The target is a bacterial hydroxymethylbilane synthase.

Target sequence: MPAGLAIAVCLQRQDARDVLVRRSEITSPKLIATGSPRRRTQGALAFPQAQWTELRGNVDTRLKKLANGDADASYLAASGLNRLGIKEWPGLSFEPVALTDMVPAAGQGAVALQSRSADIAQYIAAGCAATTYSVTVERLFLAKLGEGCHTAFACHHAAGRMHLFRADFGFRDFAFPVTDLAAASALADDILRQILPR

Starting minibinder sequence: DDEEEKEELKKELKKLVKKLAKRLNDKKRKRIYEIVKKYEDKQIKHLVPFFKILLKTPNVKLTILDDEDDDDDIF

This is the structural model for those sequences.
């Protein structure tokens, strides 16, 4: 995030899941493409025998490369596919991945306005308060981890739950019903104290 | 009523998007239209003030957060 800019308001976030996109004939992908440590670390648990590579380009380019055989599968965000109106692609199948099997990145799929922190209060009524809160607390977890500690870290807040992942502590799921940011900060400290190494 | 209010908001959104589109290149314009198409049906009451802020307020950025598949800011 650029210096001096914070999340002011978000539209309602719909589907924050990742989607496993694979060539239709492949039942057990052996070569999976992603440049994302978050996706690779979690995906390796589902596909422990897979090798990992990268596909570069925008969504359309990656889908074309997959269909041409450059890899067996890749992960894409459901929100990006939905925004582009992509429901199918010849030779590929699309399988949304449950939050229990792949936790999204903080803020994944949200459309947001960012402004200077001093301006934020004047915008709160313009969007979805629930999504704005969820994204704010997800990014609060990143801020508390500090530089370099949030590589491959995943977190997603919805329906009063916080889903977390990092390779050292695995998948975690905590009650997170608070709606006040001071209370959210305290609860986040408590959760991180429970799951991070000493 | 709700139907009449929704139609008024759609008319206002169309005007806001037209003004915003004049300031954007083709790539950013396409991204704005994608957002309008996805959200106008169910979130029109949020979308109108959302774009009003974007159009009228300097130094506000529109971002698709942490979409590892598309890194570009819209503004």

All structures and outcomes described here were predicted by computation and judged at the binding interface, not measured.

As a result of H46N and P49M, the first mutant gained predicted affinity. Both positions lie in the binder's third helix. His46 had rested on the target's Gly127 and hydrogen-bonded to its backbone; Asn46 did the same and extended both interactions to Ala126. Met49 kept proline's contact with the target's Ala126 and also reached Ala125. A compact amide suits exposed backbone, and methionine can spread over small alanines, but either mutation could have supplied the gain. This mutant became the parent, the design on which further mutations were made.

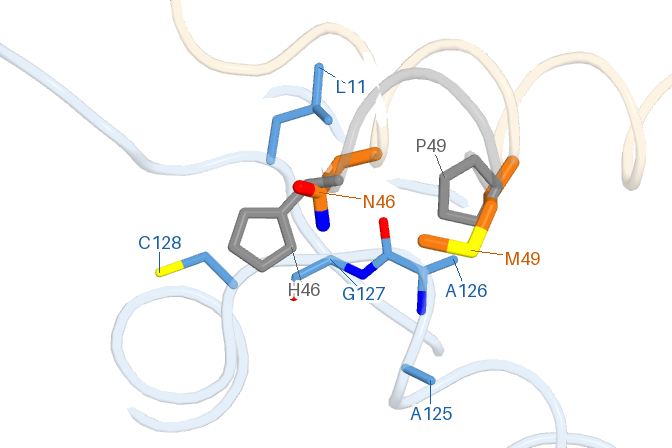
H46N and P49M near the target's Ala125, Ala126 and Gly127, with old side chains in gray, new ones in orange and target residues in blue. Throughout, dashed lines are the polar contacts of just the one model drawn; the text follows the consensus of the predictions, so the two can differ.

D69T, in the binder's acidic tail, probably made no difference to predicted binding. Asp69 had formed a salt bridge with the target's Arg39 and hydrogen bonds with Thr34 and Arg62, whereas threonine simply lay against Ser36. Giving up those bonds at no evident cost suggests that they contributed little in this parent, which was retained.

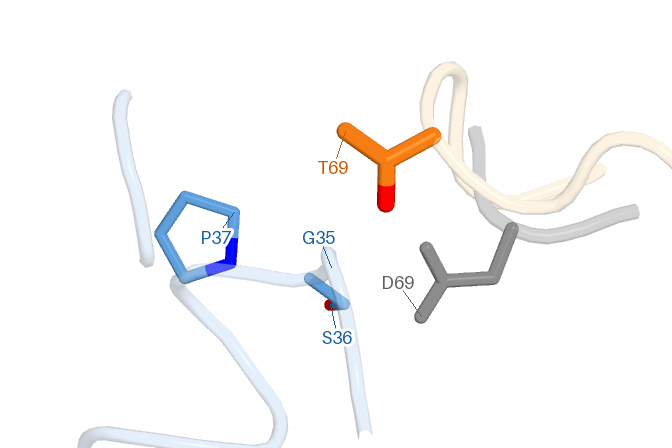
D69T beside the target's Gly35, Ser36 and Pro37, with the old binder laid onto the new pose.

With D66G in place, the binder was predicted to outbind the parent. Asp66, just past the binder's strand, had hydrogen-bonded to the target's Ser79 and paired with Arg83. Glycine only brushed the target's stretch from Ala105 to Gln108. Farther along the tail, however, Glu68 gained salt bridges to the target's Arg38 and Arg39, and Asp69 bonded to the backbone of Ala77. Glycine's flexibility may have let the tail settle more favorably. D66G was carried forward.

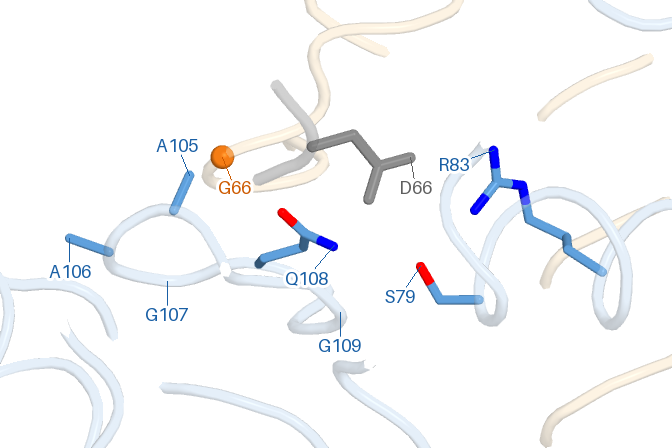
D66G with the target's Ser79, Arg83 and Ala105 through Gly109.

F50Y with E68L amounted to a large predicted setback. In the parent, Phe50 of the third helix lay on a broad, mostly nonpolar target patch including Val9, Leu11, Ala112 and Leu113, while the tail's Glu68 bonded to the target's Ser36, Arg38 and Arg39. The mutant could not be placed with confidence, so its contacts are unknown. Burying a hydroxyl and removing a charge beside arginines could each be costly. The pair was discarded.

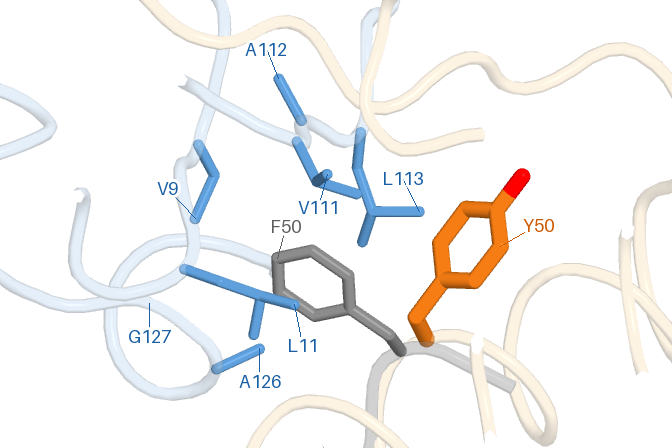
F50Y near the target's Val9, Leu11 and Leu113, with the mutant laid onto the parent's pose.

F50Q and E68D together caused a large loss of predicted affinity, again leaving no reliable model of the complex. Glutamine put a polar amide in place of the binder's aromatic ring, and aspartate kept the charge at 68 but shortened its reach. Both mutants at these positions had made residue 50 more polar, which points toward Phe50 as an anchor, although neither separated it from Glu68. The parent stood.

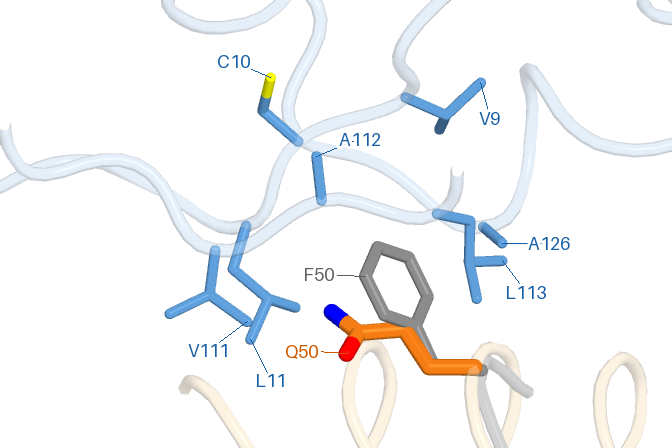
F50Q near the target's Val9, Leu11 and Leu113, with the mutant laid onto the parent's pose.

L47G with D69E probably impaired binding severely, according to the model. Leu47 had only grazed the target's Leu11, and glycine made no lasting contact. Glu69 kept the salt bridge to the target's Arg39 and traded Leu76 and Ala77 for Thr34, Gly35 and Ser36. These contacts do not explain so large a drop. One possibility is that glycine, a poor helix former, destabilized the helix bearing Phe50. The mutant was dropped.

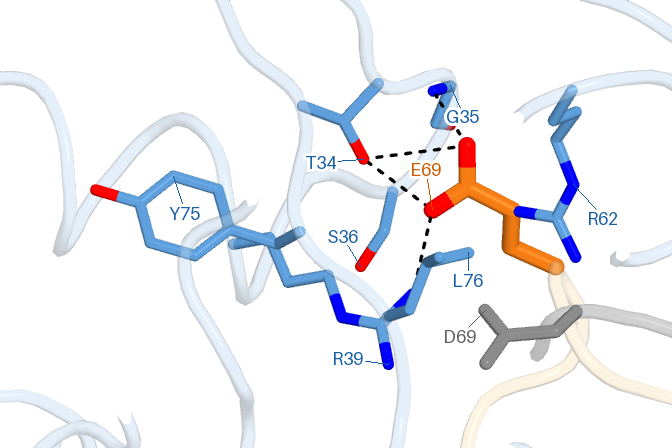
D69E with the target's Thr34, Gly35, Ser36 and Arg39.

Carrying Y39R and Q43M, the binder appeared to underperform the parent in the prediction. Tyr39, in the second helix, had covered the target's Leu11 and Val111, but arginine found no steady partner. Met43, in the third helix, touched the target's Leu11 and Gln12 yet could not make glutamine's hydrogen bond to the Gln12 backbone. Losing either the nonpolar cover or that bond could account for the result, and neither mutation was kept.

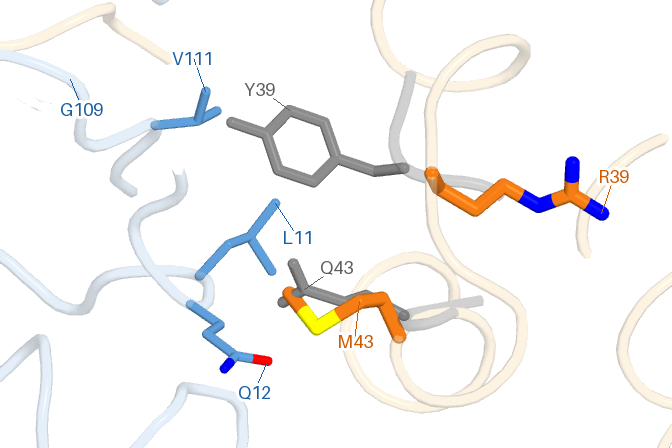
Q43M and Y39R with the target's Leu11, Gln12 and Val111.

For Y39M with I64Y, the predicted result was a large setback. Met39 also failed to hold the target's Leu11 and Val111. On the binder's strand, Ile64 had leaned on the target's Arg83, whereas tyrosine hydrogen-bonded to Ser79 and touched Gly109. The whole binder shifted, and its Gln43 lost the bond to the target's Gln12 backbone. The bulkier residue at 64 may have forced that move, though the missing ring at 39 could share the blame. The parent was unchanged.

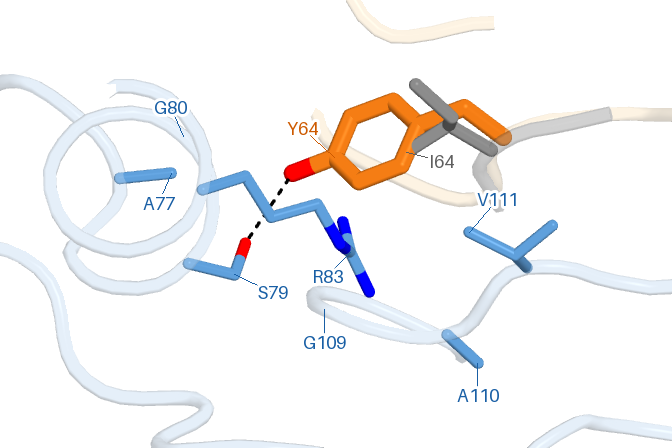
I64Y with the target's Ser79, Arg83 and Gly109.

As a result of Y39F and V60S, predicted affinity was lost. Phe39 preserved the contacts with the target's Leu11 and Val111. Val60, in the loop before the binder's strand, had packed against the target's Leu113, which the smaller, polar serine hardly reached. That makes V60S the likelier cause, although a role for the tyrosine hydroxyl cannot be excluded. The pair was set aside.

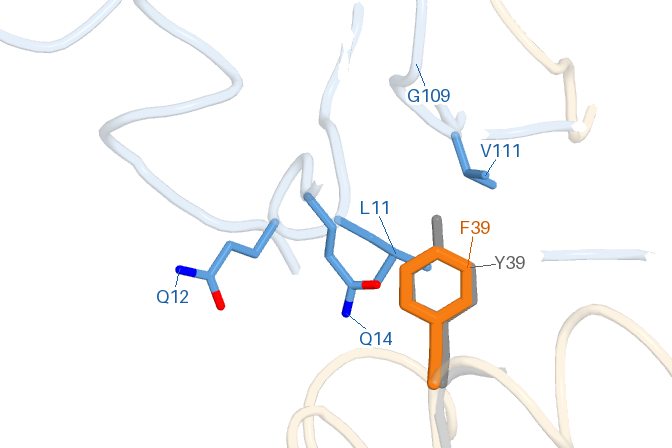
Y39F with the target's Leu11, Gln12 and Val111.

E34D with M49K probably left modelled binding unchanged. In the second helix, Asp34 lay against the target's Arg83 as glutamate had. Lys49 rested on the target's Ala126 like methionine, presumably through the hydrocarbon part of its side chain. Both positions seemed to tolerate a substitute that preserved the contact, and the parent was kept.

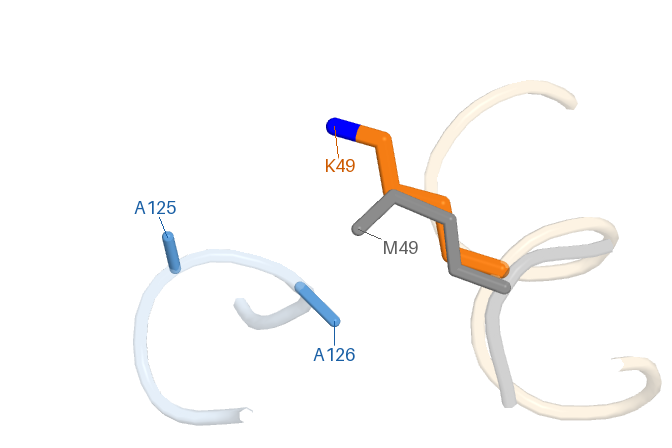
M49K beside the target's Ala125 and Ala126.

With N59E and D69E in place, the binder was expected to outbind the parent. Asn59, in the loop before the strand, had skimmed the target's Gln114 and Ser115; glutamate sat near Asp119, a pairing of like charges with no obvious benefit. The longer Glu69 again lay along the target's Thr34, Gly35 and Ser36, hydrogen-bonding to Thr34, Gly35 and Arg62 while keeping its salt bridge to Arg39. This closer fit is the more plausible source of the gain, though it was not isolated. It also suggests that L47G had driven the earlier loss. This mutant became the parent.

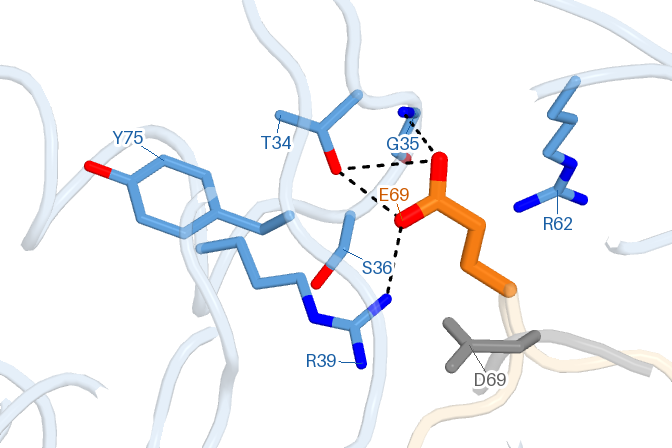
D69E with the target's Thr34, Gly35, Ser36, Arg39 and Arg62, with the old binder laid onto the new pose.

R31L with D67Q was a predicted setback. Leucine removed the second helix's Arg31 from beside the like-charged Arg83 of the target, but made no stable contact itself. In the tail, Asp67 had bonded to the target's Ser36, formed a salt bridge with Arg38 and touched Arg39; neutral glutamine held none of these. The binder's Glu34 also lost its salt bridge to the target's Arg83. Any relief from repulsion was seemingly outweighed, and the mutant was not kept.

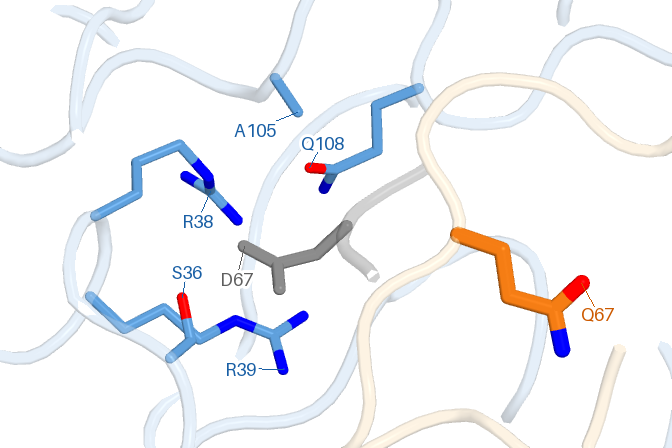
D67Q with the target's Ser36, Arg38 and Arg39.

With K38V and T63F, predicted affinity was neither gained nor lost. Val38, in the second helix, kept lysine's contact with the target's Arg83 and added Gln14. On the strand, Phe63 retained threonine's backbone hydrogen bond with the target's Ala112 and still touched Gln114, but no longer packed on Ala112. Pairing between strands relies on the main chain, which may explain the tolerance. The parent remained.

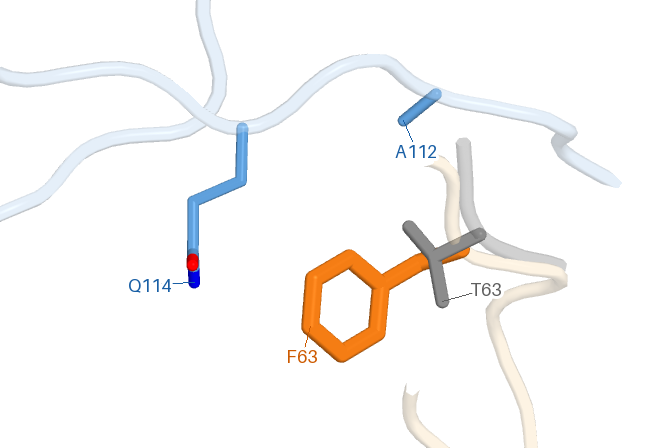
T63F with the target's Ala112 and Gln114.

K38V with T57N probably had no effect on computed binding. Val38 again met the target's Gln14 and Arg83, while the binder's Glu34 again lost its salt bridge to Arg83, so gains and losses may have cancelled. In the loop after the third helix, Asn57 was as marginal a neighbor of the target's Tyr123 as threonine had been. Neither mutation was adopted.

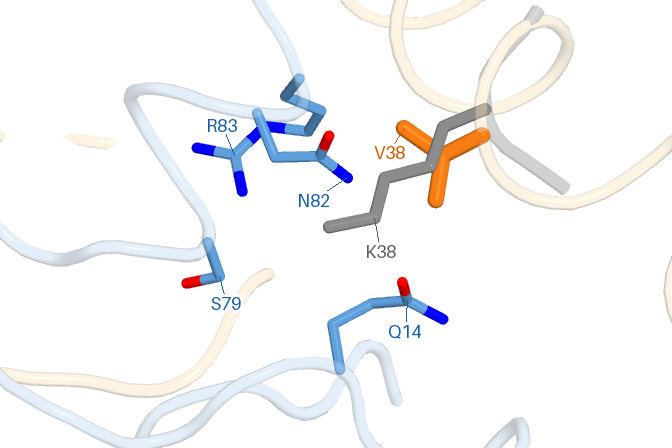
K38V with the target's Gln14 and Arg83.

With T63F alone, the binder appeared to match the parent's predicted affinity. The backbone bond to the target's Ala112 and the contact with Gln114 persisted, and the binder's Leu62 gained contacts with the target's Val111 and Leu113. The large ring thus seemed to be accommodated without net benefit, and Thr63 stayed.

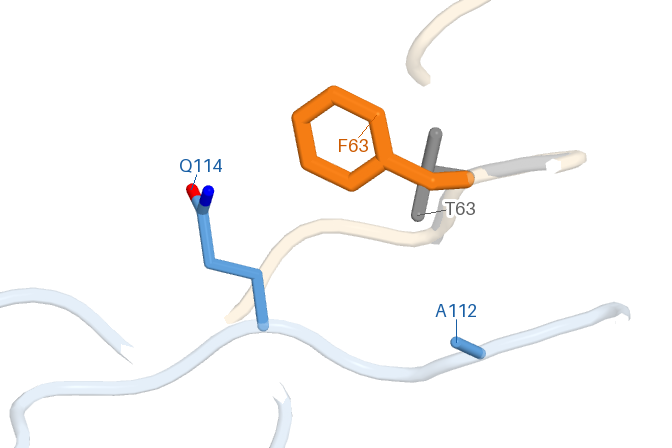
T63F next to the target's Ala112 and Gln114.

E7K with K37R proved a neutral change in the prediction. Position 7, in the first helix, made no steady target contact with either charge. In the second helix, Arg37 reached the backbone of the target's Arg83, which lysine had not. An exposed hydrogen bond competes with water, which may be why it brought no evident gain. The parent was retained.

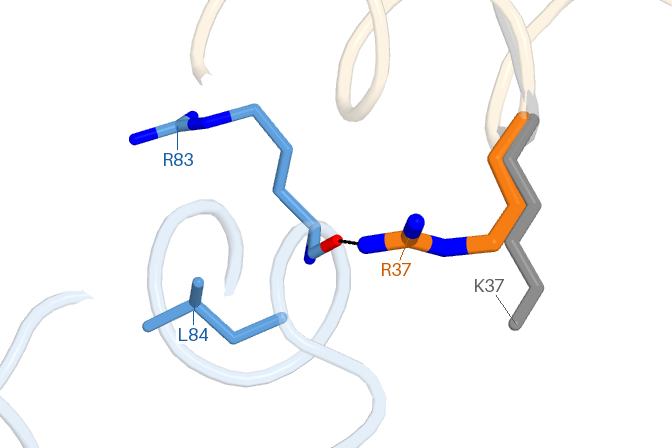
K37R with the target's Arg83 and Leu84.

The best design overall carried H46N, P49M, N59E, D66G and D69E. It was predicted to bind far better than the starting design, with a confidently modelled interface.

Final sequence: DDEEEKEELKKELKKLVKKLAKRLNDKKRKRIYEIVKKYEDKQIKNLVMFFKILLKTPEVKLTILGDEEDDDDIF

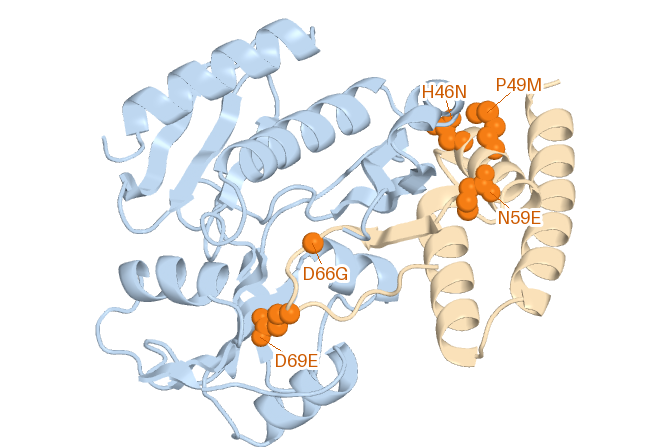
The final complex, with the target in pale blue, the binder in pale orange and side chains that differ from the start as orange spheres.

The predictions favor a binder that covers the target's nonpolar strands around Val9, Leu11, Val111 and Leu113. Phe50 sat at the center, flanked by Ile53, Leu54 and Val60, with an aromatic ring at binder position 39 over the target's Leu11 and Val111. The binder's Lys61, Thr63 and Leu65 paired with the target through their backbones, and position 63 accepted a much larger side chain. At the rim, the favored design used amides at 43 and 46 against the target's Gln12 and Ala126–Gly127, and a long side chain at 49 over Ala126. For the target's basic site around Arg38 and Arg39, the predictions favor glycine at binder position 66 leading into an acidic tail, with aspartate at 67 and glutamate at 69.

They argue against polar replacements at 50 or 60, glycine at 47, loss of the ring at 39, a bulky residue at 64 and removal of the charge at 67, although each was tried only alongside another mutation. Positions 7, 34, 37, 38 and 57 tolerated the substitutions tried but offered no predicted gain.